Nanobody design against a Lactobacillales plasmid replication protein

Target, a plasmid replication protein from Lactobacillales: MKNEEYKTIKELADDLGVTKQTVQYHYKSFADKETVLSDKGAILLDRRLQELLSEKIGKKNIEKPTK

Starting nanobody, numbered sequentially along the chain like the target: QVQLQESGGGLVQAGGSLTLSCAVSGLTSSDYIIGWFRQAPGKEREFVAAIDLSGGRLYYTDSVKGRFTISRDNAKNTVFLQMNSLKPEDTAVYYCAAINRRDYDGDLYVDEFDYWGQGTQVTVSS

In silico complex, binder last:
Amino acid sequence: MKNEEYKTIKELADDLGVTKQTVQYHYKSFADKETVLSDKGAILLDRRLQELLSEKIGKKNIEKPTK
Amino acid sequence: QVQLQESGGGLVQAGGSLTLSCAVSGLTSSDYIIGWFRQAPGKEREFVAAIDLSGGRLYYTDSVKGRFTISRDNAKNTVFLQMNSLKPEDTAVYYCAAINRRDYDGDLYVDEFDYWGQGTQVTVSS
């Protein structure tokens, strides 16, 4: 059944402190064949995808590097 | 020139099914996304479903997911929208549209689609 707590790619990127491009890059690696869109065409990430992406990106980006 | 022609619209009872076709010609590569949009009277044009011709990825709005299926003919440049469990609120003019993915960053906003068909009317009676 659908999760009602969708986030856009930008919203998740903001939550994780990374660029939209970073989330898009990893999203392509996890994306099922089907993607949910808003009625305006924004990609919507369900709770499952948010958790998968957060774990993947968080583990690879232990801290915002440098300086 | 990319050209799109919709067909298959008509009158159908609520709960029924209908298949829309979009004949696509003039594509210069497989780097296009073909989408279906709809516009009901007095409303803004909205996204329905799309297919990425290069990777086969499918896109649906939440309101149609599980009821509508987008697909393509393997041998031809024809994209189909199978509409099942139709509701009166699905009544609209349905448009086929195309965007070249090379100039696109992931989201599929309606105002970024470059090529449009003429539209086909779908009317769902109660």

All structures and outcomes here are computed rather than measured, with each effect resting on how a structure prediction model rates the interface.

1. Y109T, in the binder's CDR3, is predicted to impair binding relative to the starting design. The tyrosine lies against the target's G41 and A42, small loop residues that leave room for a broad ring. With threonine, the model cannot place the binder reliably, so there are no new contacts to read. A short polar side chain may cover this loop too poorly. The starting design remains the running best.

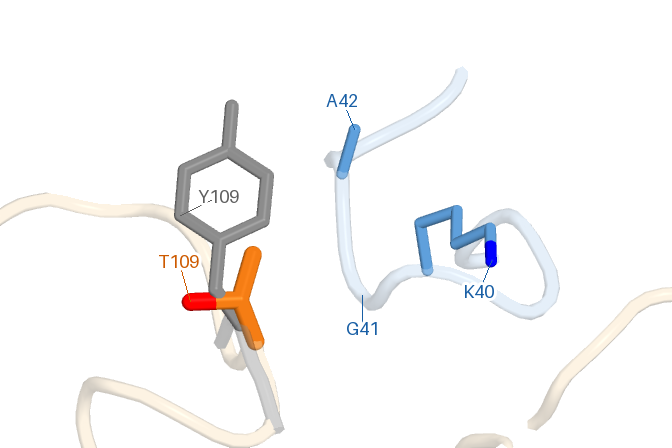
Y109T beside target K40, G41 and A42, with the old side chain gray, the new one orange and target residues blue. Each close-up shows one of several predicted models, with close polar atoms joined by dashes; only those that persist from model to model count as bonds in the text.

2. With G106L, also in CDR3, the modelled interface improves. Glycine only grazes target Q24 and I43, whereas leucine rests against the helical residues Q24, Y27 and K28 and hydrogen bonds to Q24 through its backbone. It probably supplies a nonpolar partner for the ring of Y27 and the hydrocarbon stem of K28. Nearby, binder V110 gains side-chain contact and a backbone hydrogen bond with target K40, while binder L108 leaves target L37. This variant becomes the running best.

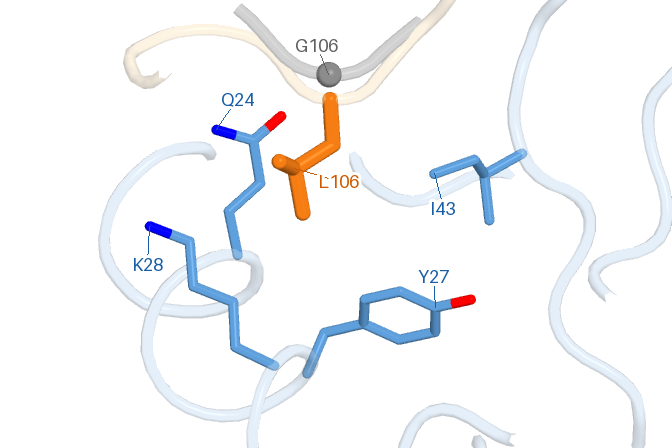
G106L with target Q24, Y27, K28 and I43.

3. V110T makes the nanobody less likely to bind, by the model. Threonine has nearly the shape of this CDR3 valine, with a hydroxyl in place of a methyl. Even so, the close contact and backbone hydrogen bond with target K40 disappear, leaving only a light touch on D39 and K40. That loss may contribute, though a single substitution cannot show that the position must be nonpolar. Valine stays.

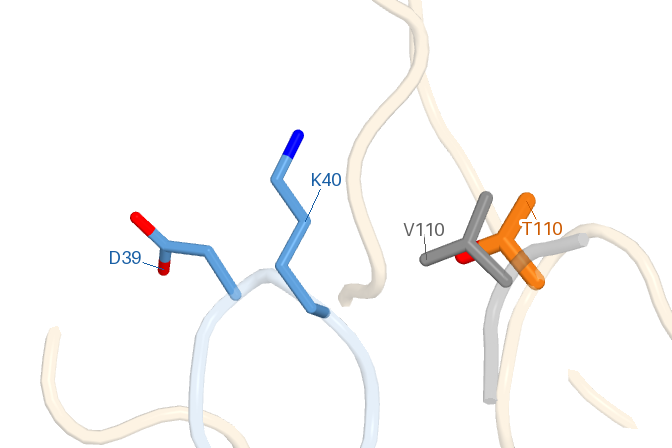
V110T next to target D39 and K40.

4. Y104D+Y109F, both in CDR3, is predicted to stabilize the complex. The backbone hydrogen bond from binder position 104 moves from target Q24 to Q21. F109 lies against target A42 just as the tyrosine does, which suggests, together with trial 1, that the ring matters more than its hydroxyl. An aspartate may also suit the lysine-bearing target helix, although D104 forms no salt bridge. Neither change can be credited alone, and both enter the running best.

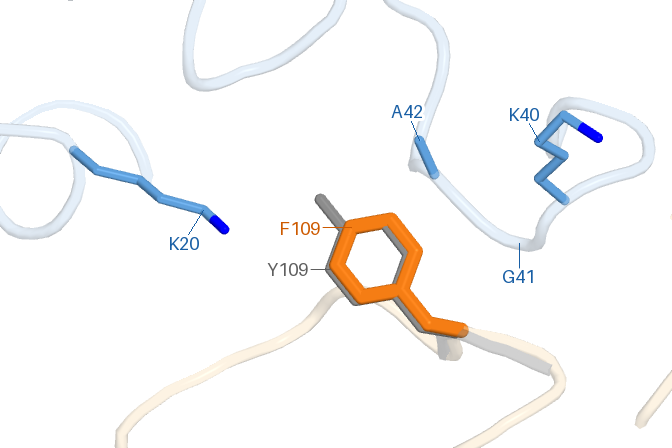
Y109F with target K20, K40, G41 and A42.

5. R57Q, in CDR2, is predicted to improve binding. Arginine hydrogen bonds to target T35. Glutamine keeps that bond, adds hydrogen bonds to the target backbone at D32 and K33, and settles against K33. Its shorter, neutral amide can both donate and accept hydrogen bonds, which plausibly fits this loop better than a positive charge beside a lysine. The change is carried forward.

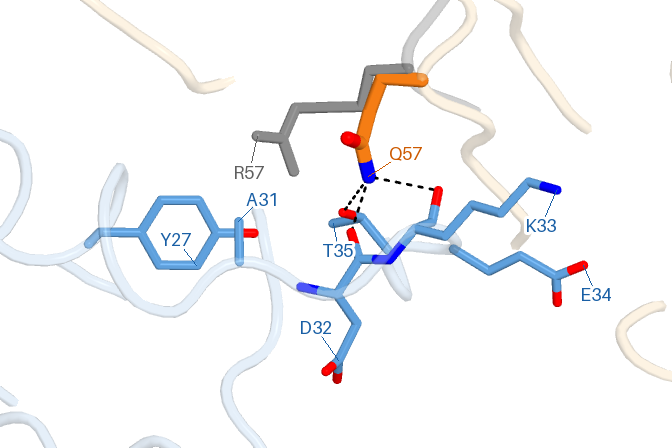
R57Q among target Y27, A31, D32, K33, E34 and T35.

6. D114G leaves the modelled interface essentially unchanged. Neither aspartate nor glycine at this CDR3 position keeps up any contact with the target, so removing the charge appears to matter little. Belonging to a CDR does not by itself put a residue in the interface. The running best retains D114.

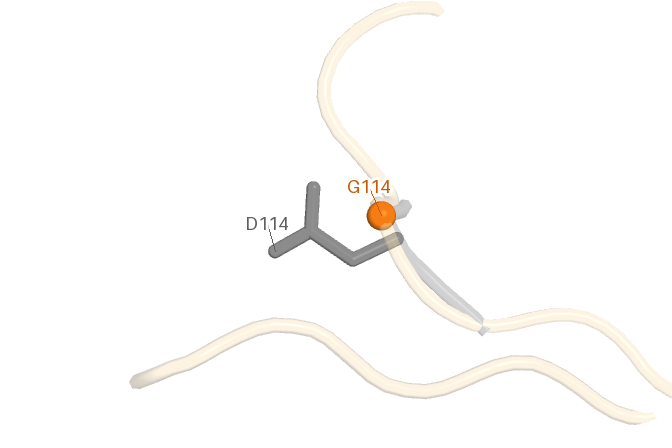
D114G, with no target residue near enough to be drawn.

7. The Y32W+I99L+V110E variant is more likely to bind, by the model. Binder positions 32, in CDR1, and 99, in CDR3, have no lasting target contact before or after. E110 gives up valine's backbone hydrogen bond and only brushes target K40, forming no salt bridge with it. In the binder framework, F47 gains contact with target D39, and T61 with target L37. The changed residues' own contacts do not explain the gain, which may be indirect, but evidently a design can advance without valine's hold on K40. All three changes join the running best.

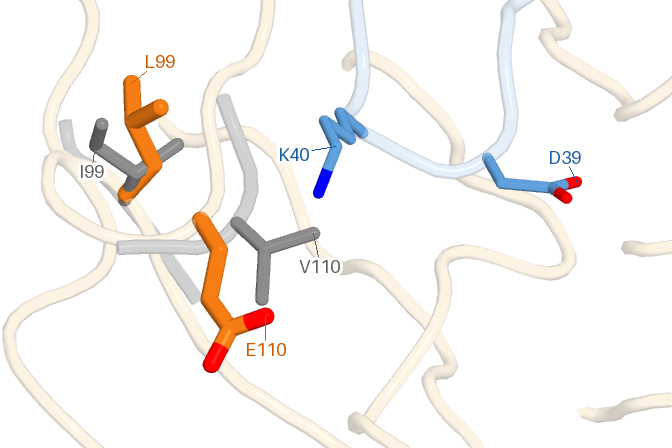
V110E and I99L, shown with target D39 and K40.

8. Y59W+D104G is predicted to destabilize the complex. In CDR2, tryptophan covers the same target strand residues as tyrosine, T35 and L37. In CDR3, D104 by now only skims target Q24, and glycine makes a backbone hydrogen bond to it. Nothing in these contacts accounts for the decline, and the pair alone cannot show which change is responsible. Neither is kept.

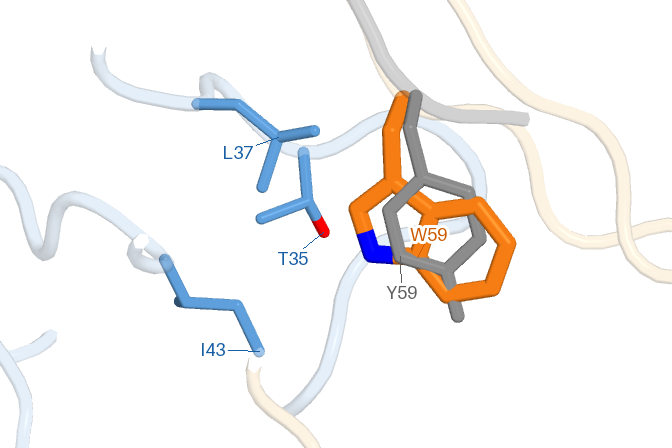
Y59W with target T35, L37 and I43.

9. The modelled interface deteriorates with D107N. Asparagine preserves this CDR3 residue's contact with target A42 and its hydrogen bond to the backbone of I43, but loses the salt bridge to target K20. Because the two side chains are so alike in shape, the missing negative charge is the likeliest cause. Contact with target L37 also passes from binder T61 to L108. D107 is retained.

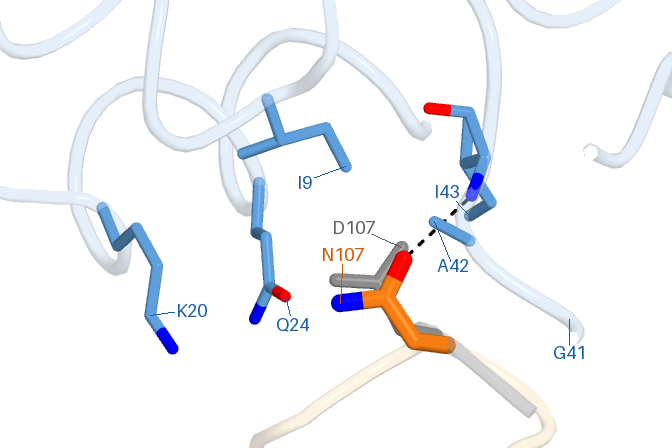
D107N amid target I9, K20, Q24, G41, A42 and I43.

10. D105Y, again in CDR3, is predicted to impair binding. In the running best, D105 also forms a salt bridge with target K20, whereas tyrosine finds no stable partner. Binder L106 loses its backbone hydrogen bond to target Q24, and binder L108 regains target L37 without making up the difference. K20 seems to favor acidic residues at both 105 and 107, and the aspartate stays.

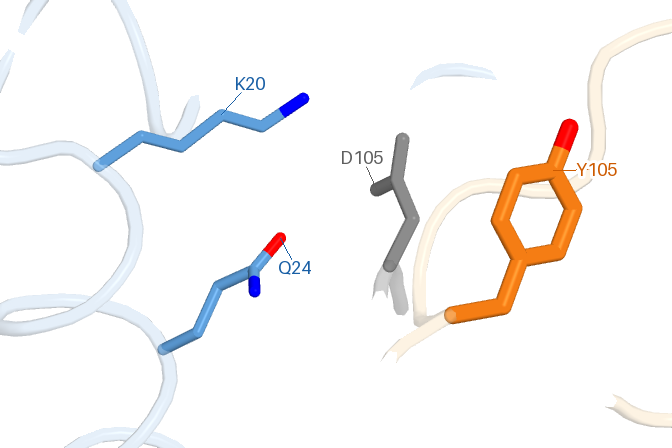
D105Y near target K20 and Q24.

11. Q57R+L106G makes the nanobody far less likely to bind, by the model. Both positions return to their starting residues. R57 loses glutamine's hydrogen bonds and only skirts target K28, A31, D32 and K33, while G106 gives up leucine's seat on the target helix. Binder D105 trades its salt bridge with K20 for contact with K28, and new contacts from binder D104 to Q24 and L108 to L37 do not compensate. Trials 2 and 5 suggest that both reversals contribute. The running best stands.

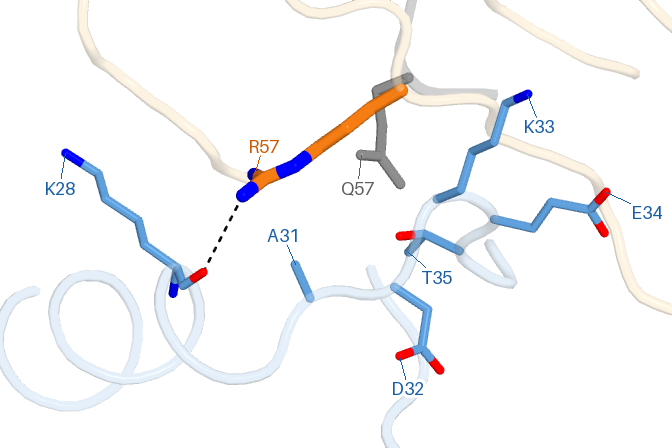
Q57R with target K28, A31, D32, K33, E34 and T35.

12. With L58F+D104T+L106P, the modelled interface deteriorates. F58, in CDR2, keeps the backbone pairing with target K33 and T35 and leans on K33 as well as E34, but neighboring binder Q57 loses its bond to the K33 backbone. T104 gains a backbone hydrogen bond to target K28, and binder D105 bonds to Q24. P106 still meets target Q24 and Y27, yet lacks leucine's K28 contact and backbone bond to Q24. Proline's rigid ring and missing amide hydrogen make it a plausible cause, but it is not tested alone. None of the changes is adopted.

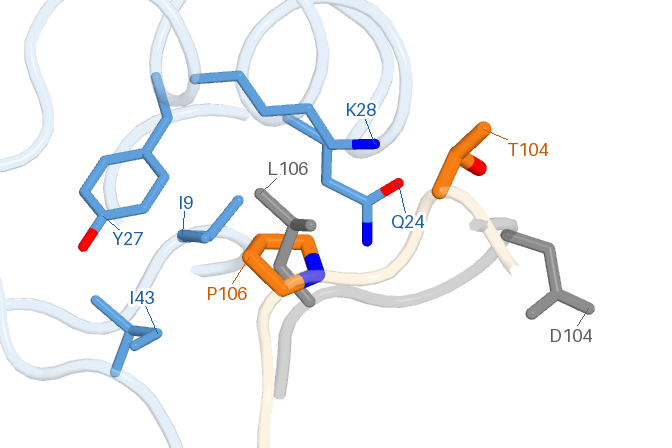
L106P and D104T with target I9, Q24, Y27, K28 and I43.

13. D104S has no appreciable effect on predicted binding. Serine forms a backbone hydrogen bond to target Q24, which aspartate hardly reaches. The negative charge at binder position 104 therefore looks dispensable, unlike those at 105 and 107, and an added hydrogen bond need not bring a gain. The running best keeps D104.

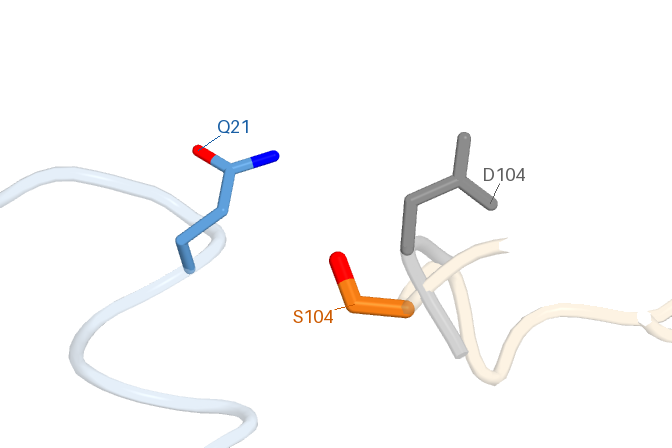
D104S beside target Q21.

14. L106H is predicted to destabilize the complex severely. Histidine touches target Q24, Y27 and K28 as leucine does, and reaches I43 too. However, the backbone hydrogen bond to Q24 is gone, as is the salt bridge between binder D105 and target K20, while binder L108 returns to L37. A flat, polar ring probably fits this patch poorly and shifts the neighboring part of CDR3. Leucine remains in place.

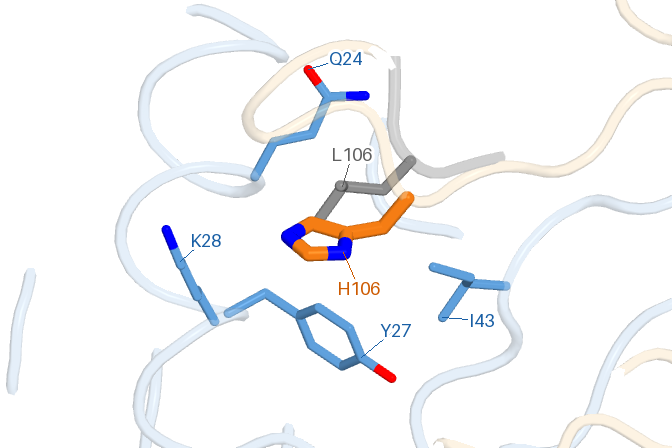
L106H against target Q24, Y27, K28 and I43.

15. L58R+D105Q is predicted to impair binding greatly. R58 keeps the backbone pairing with the target and replaces leucine's contact with E34 by a salt bridge. Neutral Q105 loses the salt bridge to target K20 and finds nothing in its place. Also lost are the bonds from binder Q57 to the K33 backbone and from binder L106 to Q24, and target L37 swaps binder T61 for L108. Trial 10 points to the loss of D105 as part of the cause, while the share due to R58 is unknown. Both changes are dropped.

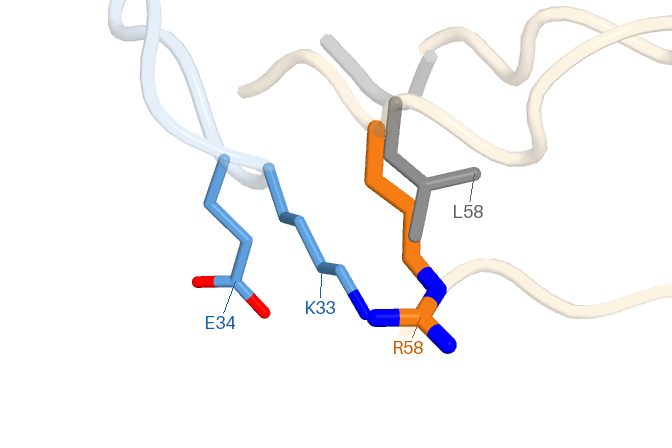
L58R with target K33 and E34.

16. The modelled interface deteriorates sharply with Q57F+L106I. F57 lies against target D32 and K33, but its ring cannot make glutamine's hydrogen bonds. I106 spreads across target I9, Q24, Y27, K28 and I43, yet loses the backbone bond to Q24, perhaps because branching close to the backbone alters the loop. Binder L108 again replaces T61 at target L37. Either change could be responsible, and the wider nonpolar contact does not rescue the pair. The running best is unchanged.

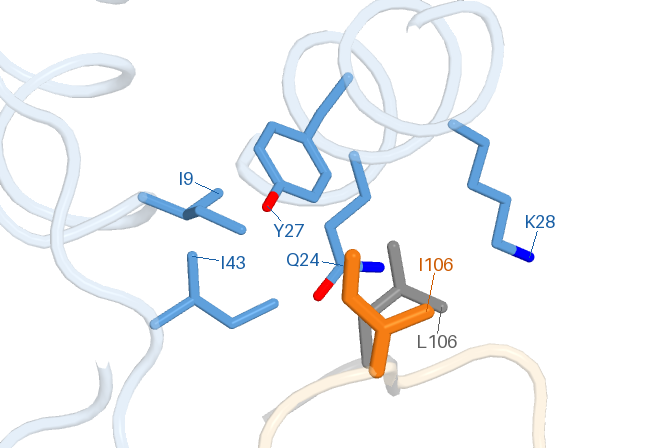
L106I with target I9, Q24, Y27, K28 and I43.

17. Y59W on its own is less likely to bind than the running best, by the model. Tryptophan again sits over target T35 and L37, so the contacts offer no explanation. The larger ring may fit less well, or tyrosine's hydroxyl may be missed. Testing it alone does show that this change could account for the decline in trial 8 without D104G. Tyrosine stays.

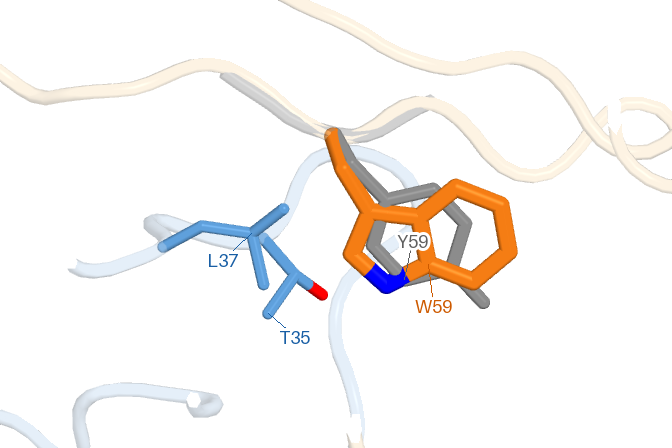
Y59W over target T35 and L37.

18. L58I+L108N is predicted to destabilize the complex markedly. In the running best, binder L58 pairs its backbone with target K33 and T35 and touches E34, while L108, in CDR3, pairs its backbone with target G41. The variant yields no trustworthy binding arrangement, so its contacts cannot be described. Changing side chains may disturb these backbone bonds indirectly, but the effects of the two changes cannot be separated. Both leucines are kept.

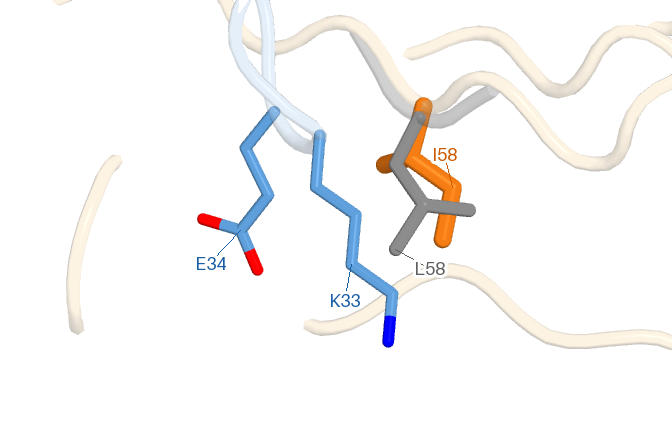
L58I with target K33 and E34, the variant overlaid on the earlier design's pose.

The best design overall comes from trial 7 and carries Y32W+R57Q+I99L+Y104D+G106L+Y109F+V110E. By the model, it is far more likely to bind than the starting nanobody, and its interface is predicted with confidence.

Final sequence: QVQLQESGGGLVQAGGSLTLSCAVSGLTSSDWIIGWFRQAPGKEREFVAAIDLSGGQLYYTDSVKGRFTISRDNAKNTVFLQMNSLKPEDTAVYYCAALNRRDDDLDLFEDEFDYWGQGTQVTVSS

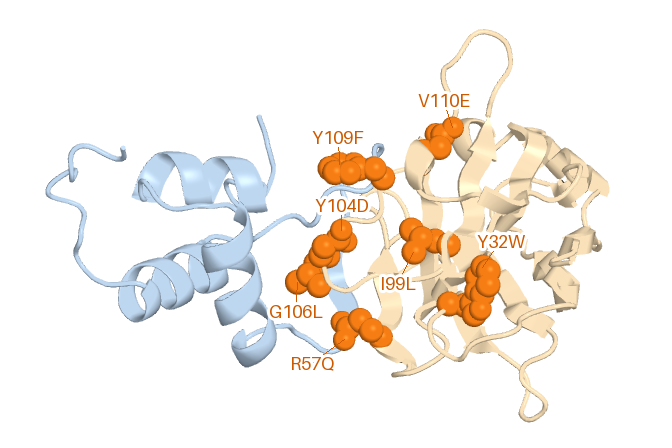
The whole final complex, with the target pale blue, the binder pale orange and side chains that differ from the start as orange spheres.

Along the target strand from E34 to L37 and the loop before it, the predictions favor backbone pairing through binder L58 and Y60, tyrosine rather than tryptophan at 59, and a neutral hydrogen-bonding glutamine at 57. The binder framework extends this surface: F47 meets target L37, D39 and G41, T61 touches L37, K65 touches V36, D62 bonds to Y6, and E44 forms a salt bridge with K40. These framework positions are untested, as is E46, which sits near the like charge of target D39.

On the target's helical face, the predictions favor aspartates at binder 105 and 107 to pair with K20, and leucine at 106 to rest against Q24, Y27 and K28 while its backbone bonds to Q24. The target loop at G41 and A42 appears to suit an aromatic ring at 109, with L108 supplying a backbone bond beside it. Positions 104 and 114 look more tolerant.

The changes to avoid, by the model, are removing either charge facing K20, putting glycine or histidine at 106, returning to arginine at 57, and using threonine at 109 or 110. Replacements for L58 and L108, and proline or isoleucine at 106, appear only in unfavorable combinations, so the case against them is weaker. Extra contacts count for little in these predictions when the K20 salt bridges or the hydrogen bonds from 57 and 106 are lost.